Designing a nanobody against a DUF2384 domain protein

The target is a DUF2384 domain-containing protein from Acetobacteraceae, possibly a single domain of it. Its site combines helices and loops, with nonpolar residues alongside acidic ones. Every structure and binding outcome described here is computed, not measured.

Target sequence: MRPSDPSRLGFLAALGEGDLGLVDAVREGLPVQVVDDVLETGQLTAAELDRLALPRKTLAHRRALGRLSAEQSDRLVRILRVIHEAEATFANPEKAHRWLRRPTAALADNAPLDLLDTDVGARRVETLLGRIAHGIAA

Starting nanobody and initial lead: EVQLVESGGGQVETGGSLRLSCQASGSLDDMSFAAWFRQRPGKEREFVATIFLDSDFKTYGSSVKGRFTISRDNAKSTVYLQMNSLKPEDTAVYYCYARIKKQHSWGQGTQVTVSS

Here is the predicted structure of the unmutated complex.
Amino acid sequence: MRPSDPSRLGFLAALGEGDLGLVDAVREGLPVQVVDDVLETGQLTAAELDRLALPRKTLAHRRALGRLSAEQSDRLVRILRVIHEAEATFANPEKAHRWLRRPTAALADNAPLDLLDTDVGARRVETLLGRIAHGIAA
Amino acid sequence: EVQLVESGGGQVETGGSLRLSCQASGSLDDMSFAAWFRQRPGKEREFVATIFLDSDFKTYGSSVKGRFTISRDNAKSTVYLQMNSLKPEDTAVYYCYARIKKQHSWGQGTQVTVSS
Repeated sequence: MRPSDPSRLGFLAALGEGDLGLVDAVREGLPVQVVDDVLETGQLTAAELDRLALPRKTLAHRRALGRLSAEQSDRLVRILRVIHEAEATFANPEKAHRWLRRPTAALADNAPLDLLDTDVGARRVETLLGRIAHGIAA
Repeated sequence: EVQLVESGGGQVETGGSLRLSCQASGSLDDMSFAAWFRQRPGKEREFVATIFLDSDFKTYGSSVKGRFTISRDNAKSTVYLQMNSLKPEDTAVYYCYARIKKQHSWGQGTQVTVSS
């Protein structure tokens, strides 16, 4: 892959992460098909999605409407951003996804993924990933 | 595996227009979304536009919004990028991208050069 390593583009880059256009897309509400992509690519299981971002009943309603709400889109993008950062940090999707689900003392014995239901939790996980990436925690 | 082939690049004067095409070897009905990215000289690859193929929902990079339009023709298995009001800073190699379930496909790119 000459132009860049396409395997390093996270799902969010294909949606415009890092560009103000993504902000507008989130405010309008992402198409519900983003959820299908997340589940099909294995970024989250249906149970994880239900618990962290879109309860099953809420998702069924949004599928009928075709679009997520702005709030739901924002929560989903937050979770996907942290997943993408973990994948980049470990340079190994399987290892990153194992780490996200493993309780760790640095997070008071919470799994990193379980903290992504709030912005405060997500920021704690991002900070820990930053320390790992720069070798401080290693 | 879906193959993507870009065409329509070339040289154009500032203020001109070009239409890029990305032809897929398979049906667009099998794709979640398609996108255009570009790599300007000395820069990293950057987002240009995305179209969700089930809903026709479209997003644009802030530097091209209002000037570029992404579209598709399912009968021809082709995604388009209409580029109007071109500027020298739009000079780049433009790449088509598609997502099909867990698989990603990139085209080989087409050069766009906008002269002053």

Numbering is sequential along each chain, not by an antibody scheme. On the target, Ala14, Leu15, Pro31 and Val34 offer nonpolar surface, while Asp36, Asp37 and Glu40 form an acidic helical stretch. Edits are always in the binder, and the residues they contact are the target's.

The first mutant is M31L/F52Y/D54E/K102R. Met31 has no stable partner, Phe52 lies against Leu15, Pro31 and Val34, Asp54 meets Gln33, and Lys102 meets Glu40 and Thr41. Predicted affinity decreases. Tyr52 hydrogen-bonds to Asp37 and the Phe11 backbone but leaves Leu15, and the binder shifts, perhaps to satisfy the new hydroxyl.

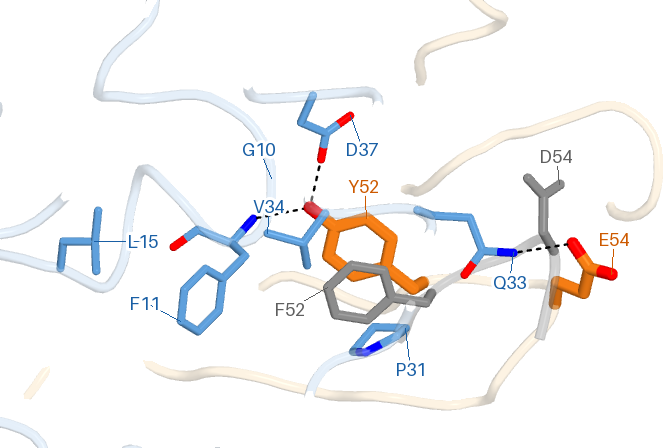
F52Y/D54E near target Phe11, Gln33 and Asp37, with old side chains gray, new ones orange and target residues blue. Each close-up shows one of several predicted models, with close polar atoms joined by dashes; the description keeps to bonds found in a majority of the models.

F33N/F52Y/K102Q revisits two of those positions and replaces Phe33, which covers Phe11 and Ala14. It comes out far behind in the prediction, with no reliable placement. Asparagine may be too small and polar for that surface.

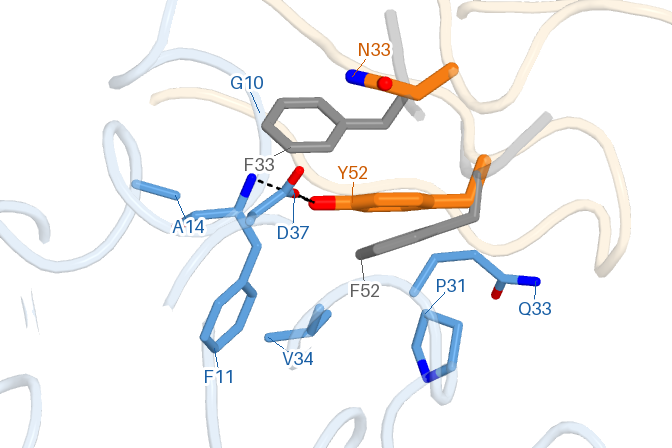
F52Y/F33N with target Phe11, Ala14 and Pro31.

In D54P/S55T/Y97W, the outgoing Asp54 touches Gln33, Ser55 grazes Pro31 and Gln33, and Tyr97 rests on Ala14. Predicted affinity decreases sharply. The binding geometry is uncertain, but proline could strain CDR2, or tryptophan could crowd the interface.

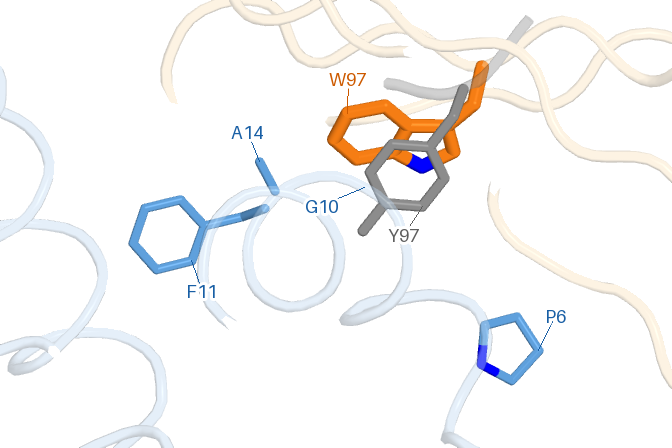
Y97W with target Pro6, Phe11 and Ala14.

F57L/Y97S/R99K/K102R changes Tyr97 and Lys102 along with Phe57, which sits against Ala25, Pro31 and Arg67, and Arg99, which forms a salt bridge with Asp37. The prediction puts it far behind and yields no dependable complex. Losing two aromatic rings is a plausible cause.

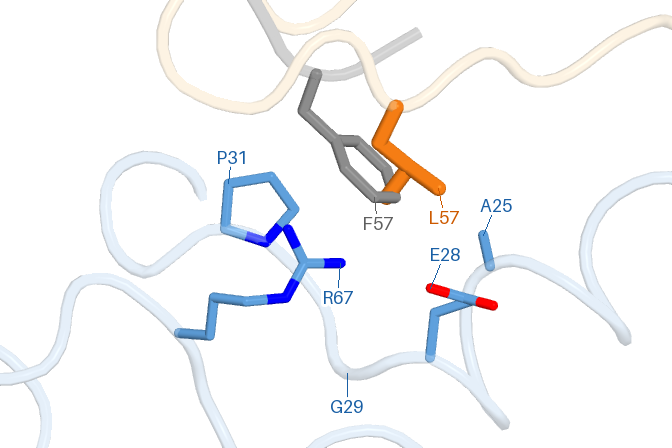
F57L with target Ala25, Pro31 and Arg67.

F33R/D54T/S55I replaces the ring over Phe11 and Ala14 and the two CDR2 residues beside Gln33. Predicted affinity decreases greatly, and the contacts cannot be read. Arginine at position 33 may bring a charge onto nonpolar surface.

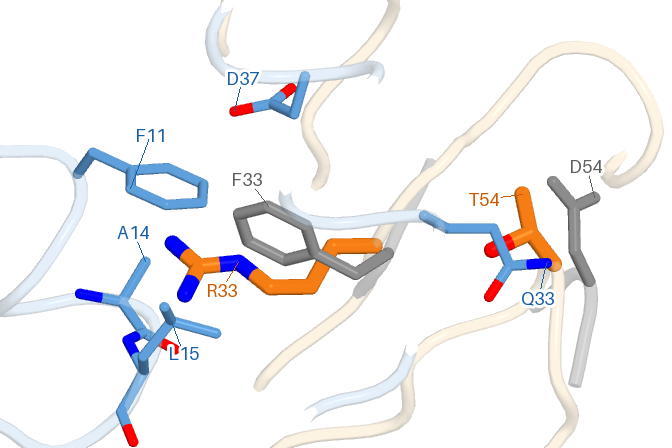
F33R/D54T laid onto the lead's pose, with target Phe11, Ala14 and Gln33.

D54E/F57Y/K102L alters the side chains facing Gln33, Pro31 and Glu40, respectively. This mutant also lands far behind in the prediction, its orientation unresolved. The added hydroxyl at 57 or the lost charge near Glu40 could be responsible.

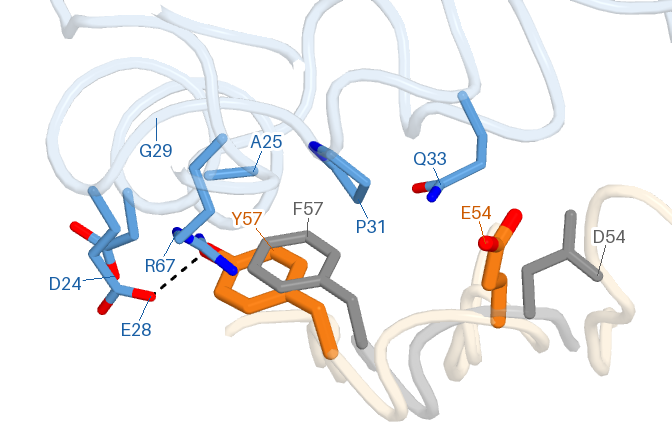
F57Y/D54E with target Ala25, Pro31, Gln33 and Arg67.

S32K/T50R/D54Q/R99W edits Ser32, which brushes Asp37, and Thr50, which hydrogen-bonds to the Ala14 backbone, plus the binder's Asp54 and Arg99. A large decrease in predicted affinity follows, without a trustworthy pose. Tryptophan cannot keep the Asp37 salt bridge, and arginine may not fit at 50.

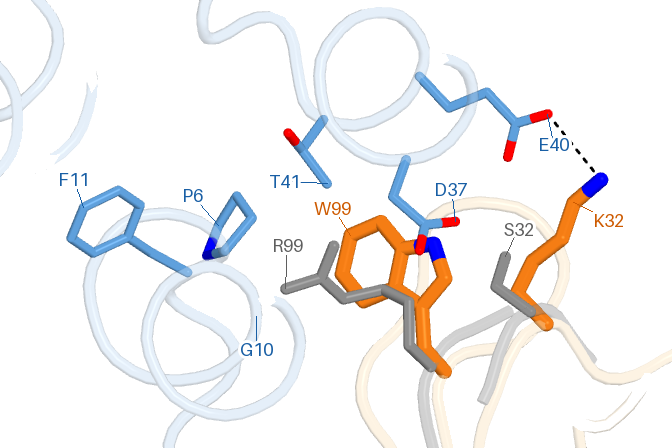
R99W/S32K with target Asp37, Glu40 and Thr41.

S32R/F52W/D54E/K102R changes the serine near Asp37, the ring on Leu15, Pro31 and Val34, and the residues meeting Gln33 and Glu40. Predicted affinity increases, and this becomes the current lead. Arg32 lies along Asp36 and Asp37 and forms a salt bridge with Glu40. Trp52 keeps the old ring's partners and adds Phe11, Gln33 and Asp37. Glu54 stays on Gln33, and Arg102 hydrogen-bonds to the Glu40 backbone. Since the first mutant also carries D54E/K102R, the likelier contributors are the new charge facing the acidic helix and the broader ring, though neither is tested alone.

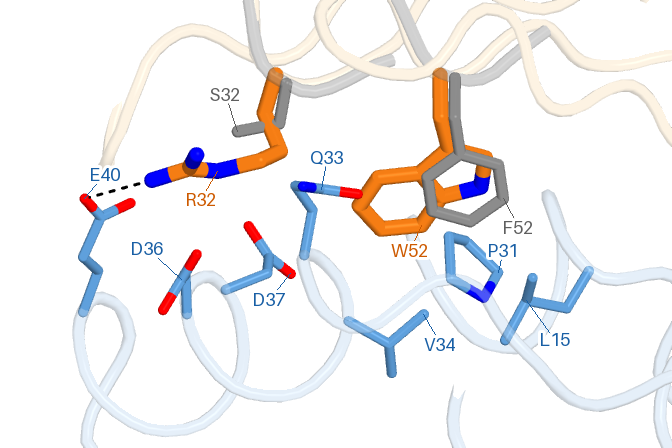
F52W/S32R with target Leu15, Pro31, Asp37 and Glu40.

Next comes A35K/T50A/S55Y/K101N. In the new lead, Ala35 has no lasting contact, Thr50 skims Ala14, Ser55 hydrogen-bonds to Gln33, and Lys101 lightly meets Asp37, Glu40 and Thr41. The mutant comes out far behind in the prediction and cannot be placed reliably. Large side chains at 35 and 55 may disturb the fit.

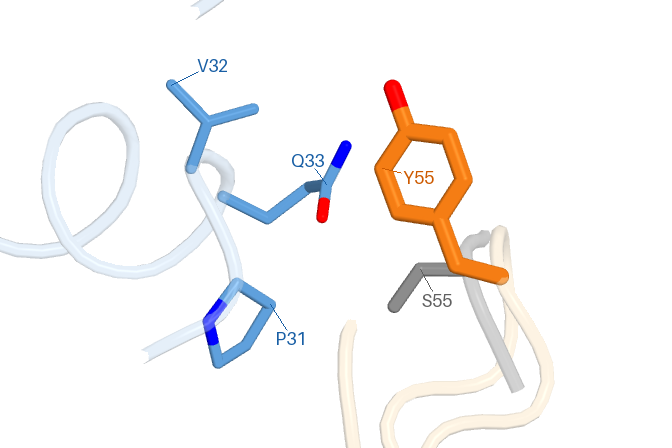
S55Y laid onto the lead's pose, with target Pro31, Val32 and Gln33.

R32K/F33Y/S55T/F57Y makes conservative swaps opposite the acidic helix, Ala14, Gln33 and the Pro31/Arg67 pair, respectively. Predicted affinity decreases steeply, leaving the interface undefined. F57Y has now appeared in two such mutants, as has S55T, which casts suspicion on both without isolating either.

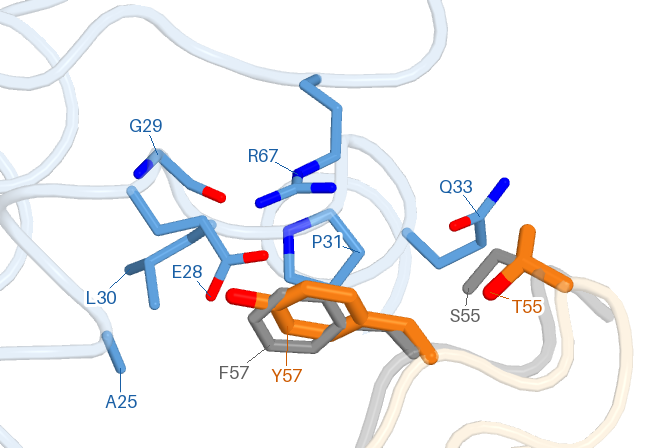
F57Y/S55T laid onto the lead's pose, with target Pro31, Gln33 and Arg67.

R32T/T50D/F57E replaces the arginine paired with Glu40, the threonine near Ala14 and the ring on Pro31. It finishes far behind in the prediction, with no clear binding mode. Making the binder more negative probably suits this acidic site poorly.

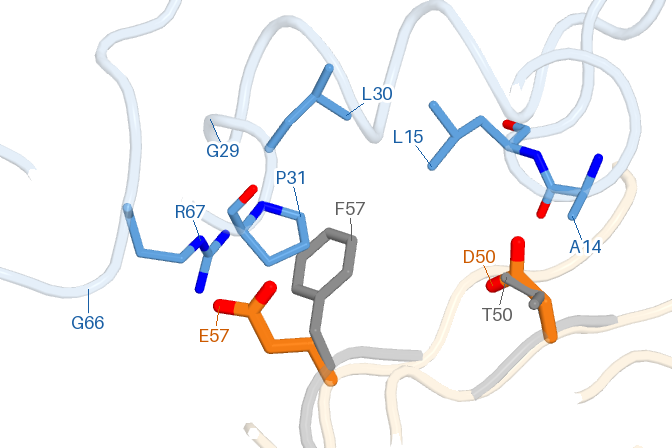
F57E/T50D laid onto the lead's pose, with target Ala14, Pro31 and Arg67.

Y97R/R99Y/K101N is confined to CDR3, where Tyr97 now lacks a stable partner, Arg99 engages Asp37 and Thr41, and Lys101 grazes the same helix. Predicted affinity decreases by a wide margin. No credible pose emerges, but losing the Asp37 salt bridge may contribute.

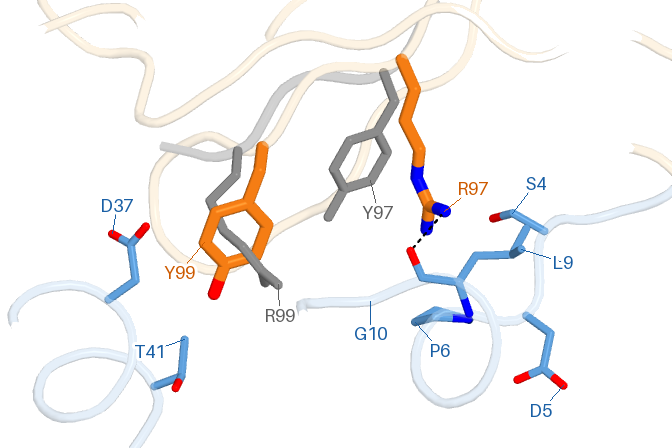
Y97R/R99Y with target Leu9, Asp37 and Thr41.

F33Y/A34V/H104G edits Phe33 on Ala14, His104 on Ser7, and Ala34, which has no persistent contact. It comes out ahead in the prediction and becomes the current lead. Tyr33 keeps Ala14, while the binder's Val34 and Gly104 hold no target residue. Elsewhere, binder Arg32 gains a salt bridge to Asp37 and binder Tyr97 reaches Leu9, suggesting better seating. Tyrosine is evidently tolerated at 33, at least in this company.

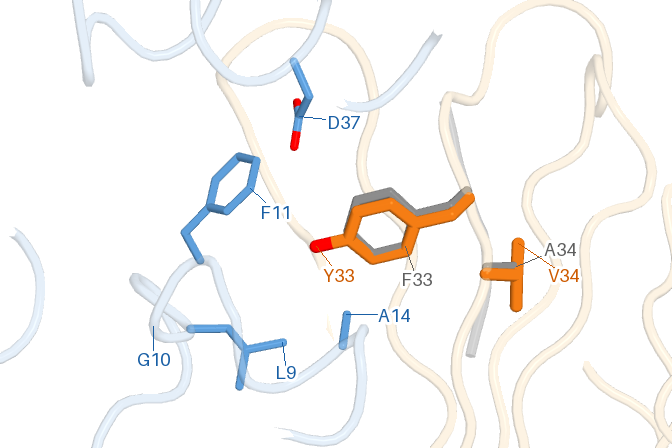
F33Y/A34V with target Leu9, Ala14 and Asp37.

A35L/W52L/E54H/F57N replaces Trp52, which spans Leu15, Pro31, Gln33, Val34 and Asp37, together with Glu54 on Gln33, Phe57 on Ala25, Pro31 and Arg67, and Ala35, which has no regular partner. Predicted affinity decreases greatly, and the binder's position is uncertain. Removing both rings that cover Pro31 is a likely reason.

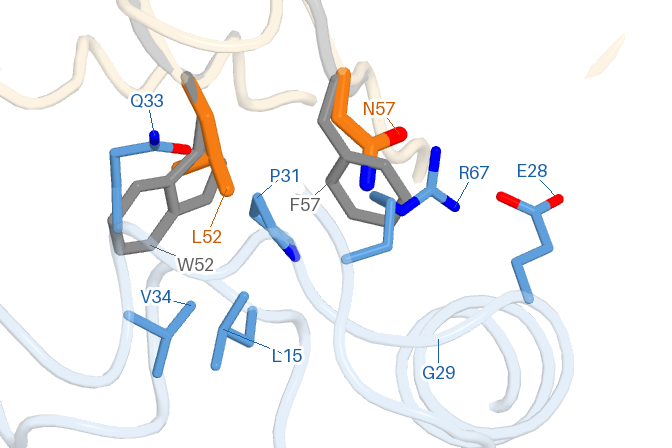
W52L/F57N laid onto the lead's pose, with target Leu15, Pro31, Val34 and Arg67.

L28I/M31L/L53I/I100Y changes four CDR residues, none consistently touching the target. Predicted affinity increases, and the mutant takes over as the current lead. The new side chains make no stable contacts either, so contacts do not explain the gain. Better internal support for the loops is one possibility.

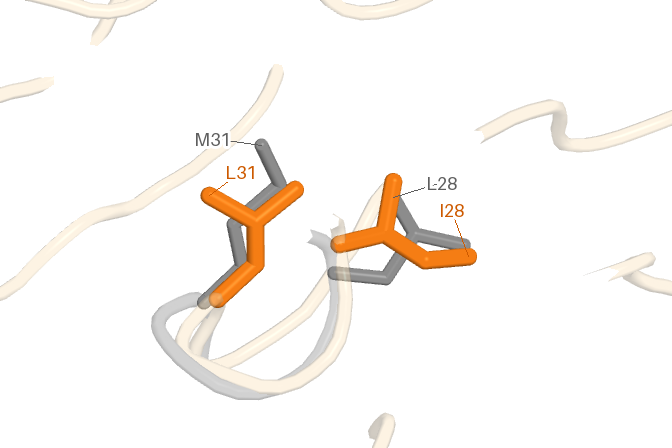
L28I/M31L, with no target residue near enough to be drawn.

T50F/F57D/K101N changes the threonine hydrogen-bonded to the Ala14 backbone, the ring on Ala25, Pro31 and Arg67, and the lysine now resting against Glu40. It comes out far behind in the prediction. Phe50 meets Phe11 and Pro31, Asp57 keeps Pro31 and forms a salt bridge with Arg67, and Asn101 only grazes Glu40. The binder shifts, taking its Arg32 off Asp37 and moving its Tyr33 from Ala14 to Phe11. The new contacts apparently do not make up for those displaced.

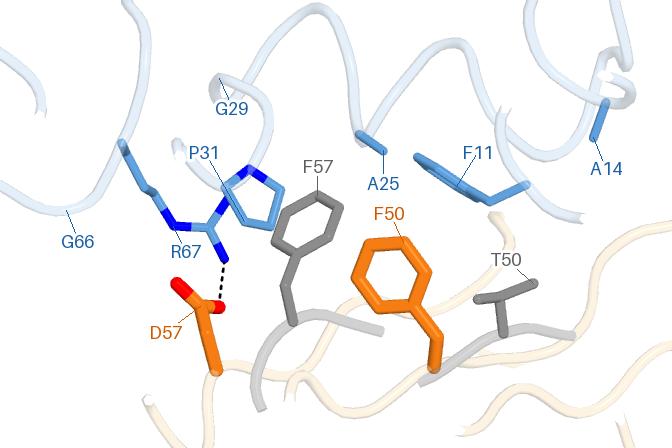
F57D/T50F with target Phe11, Ala14, Pro31 and Arg67.

The best design overall combines S32R/F52W/D54E/K102R, F33Y/A34V/H104G and L28I/M31L/L53I/I100Y. It comes out far ahead of the starting nanobody in the prediction, with a confidently modelled interface.

Final sequence: EVQLVESGGGQVETGGSLRLSCQASGSIDDLRYVAWFRQRPGKEREFVATIWIESDFKTYGSSVKGRFTISRDNAKSTVYLQMNSLKPEDTAVYYCYARYKRQGSWGQGTQVTVSS

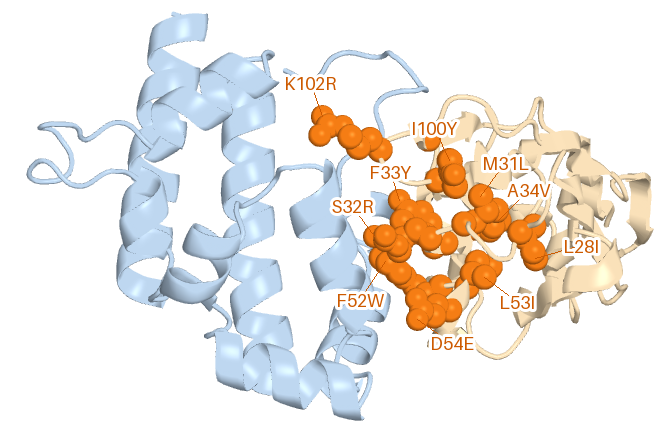
The whole final complex, with the target pale blue, the binder pale orange and side chains that differ from the start as orange spheres.

Against this target, the predictions favor aromatic rings over the nonpolar surface and positive charges along the acidic helix. The binder's rings are Trp52 across Leu15, Pro31 and Val34, Phe57 against Ala25, Pro31 and Arg67, tyrosine or phenylalanine at 33 over Ala14, and Tyr97 on Leu9. The charges are Arg32 and Arg99 paired with Asp37, with Arg32, Lys101 and Arg102 engaging Glu40. Small hydroxyl side chains appear to suit binder positions 50 and 55, which remain threonine and serine. The framework also carries part of the interface: Phe37, Phe47 and Trp106 cover the target's N-terminal stretch, Ser62 hydrogen-bonds to Asp19, and Lys65 pairs with Asp24.

The predictions disfavor mutants that remove the ring at binder position 33 or 52, replace Phe57 even with tyrosine, put bulk or charge at 50, enlarge 35 or 55, or strip positive charge from the side facing the acidic helix. Because every mutant carries several edits, these preferences are inferences from combinations.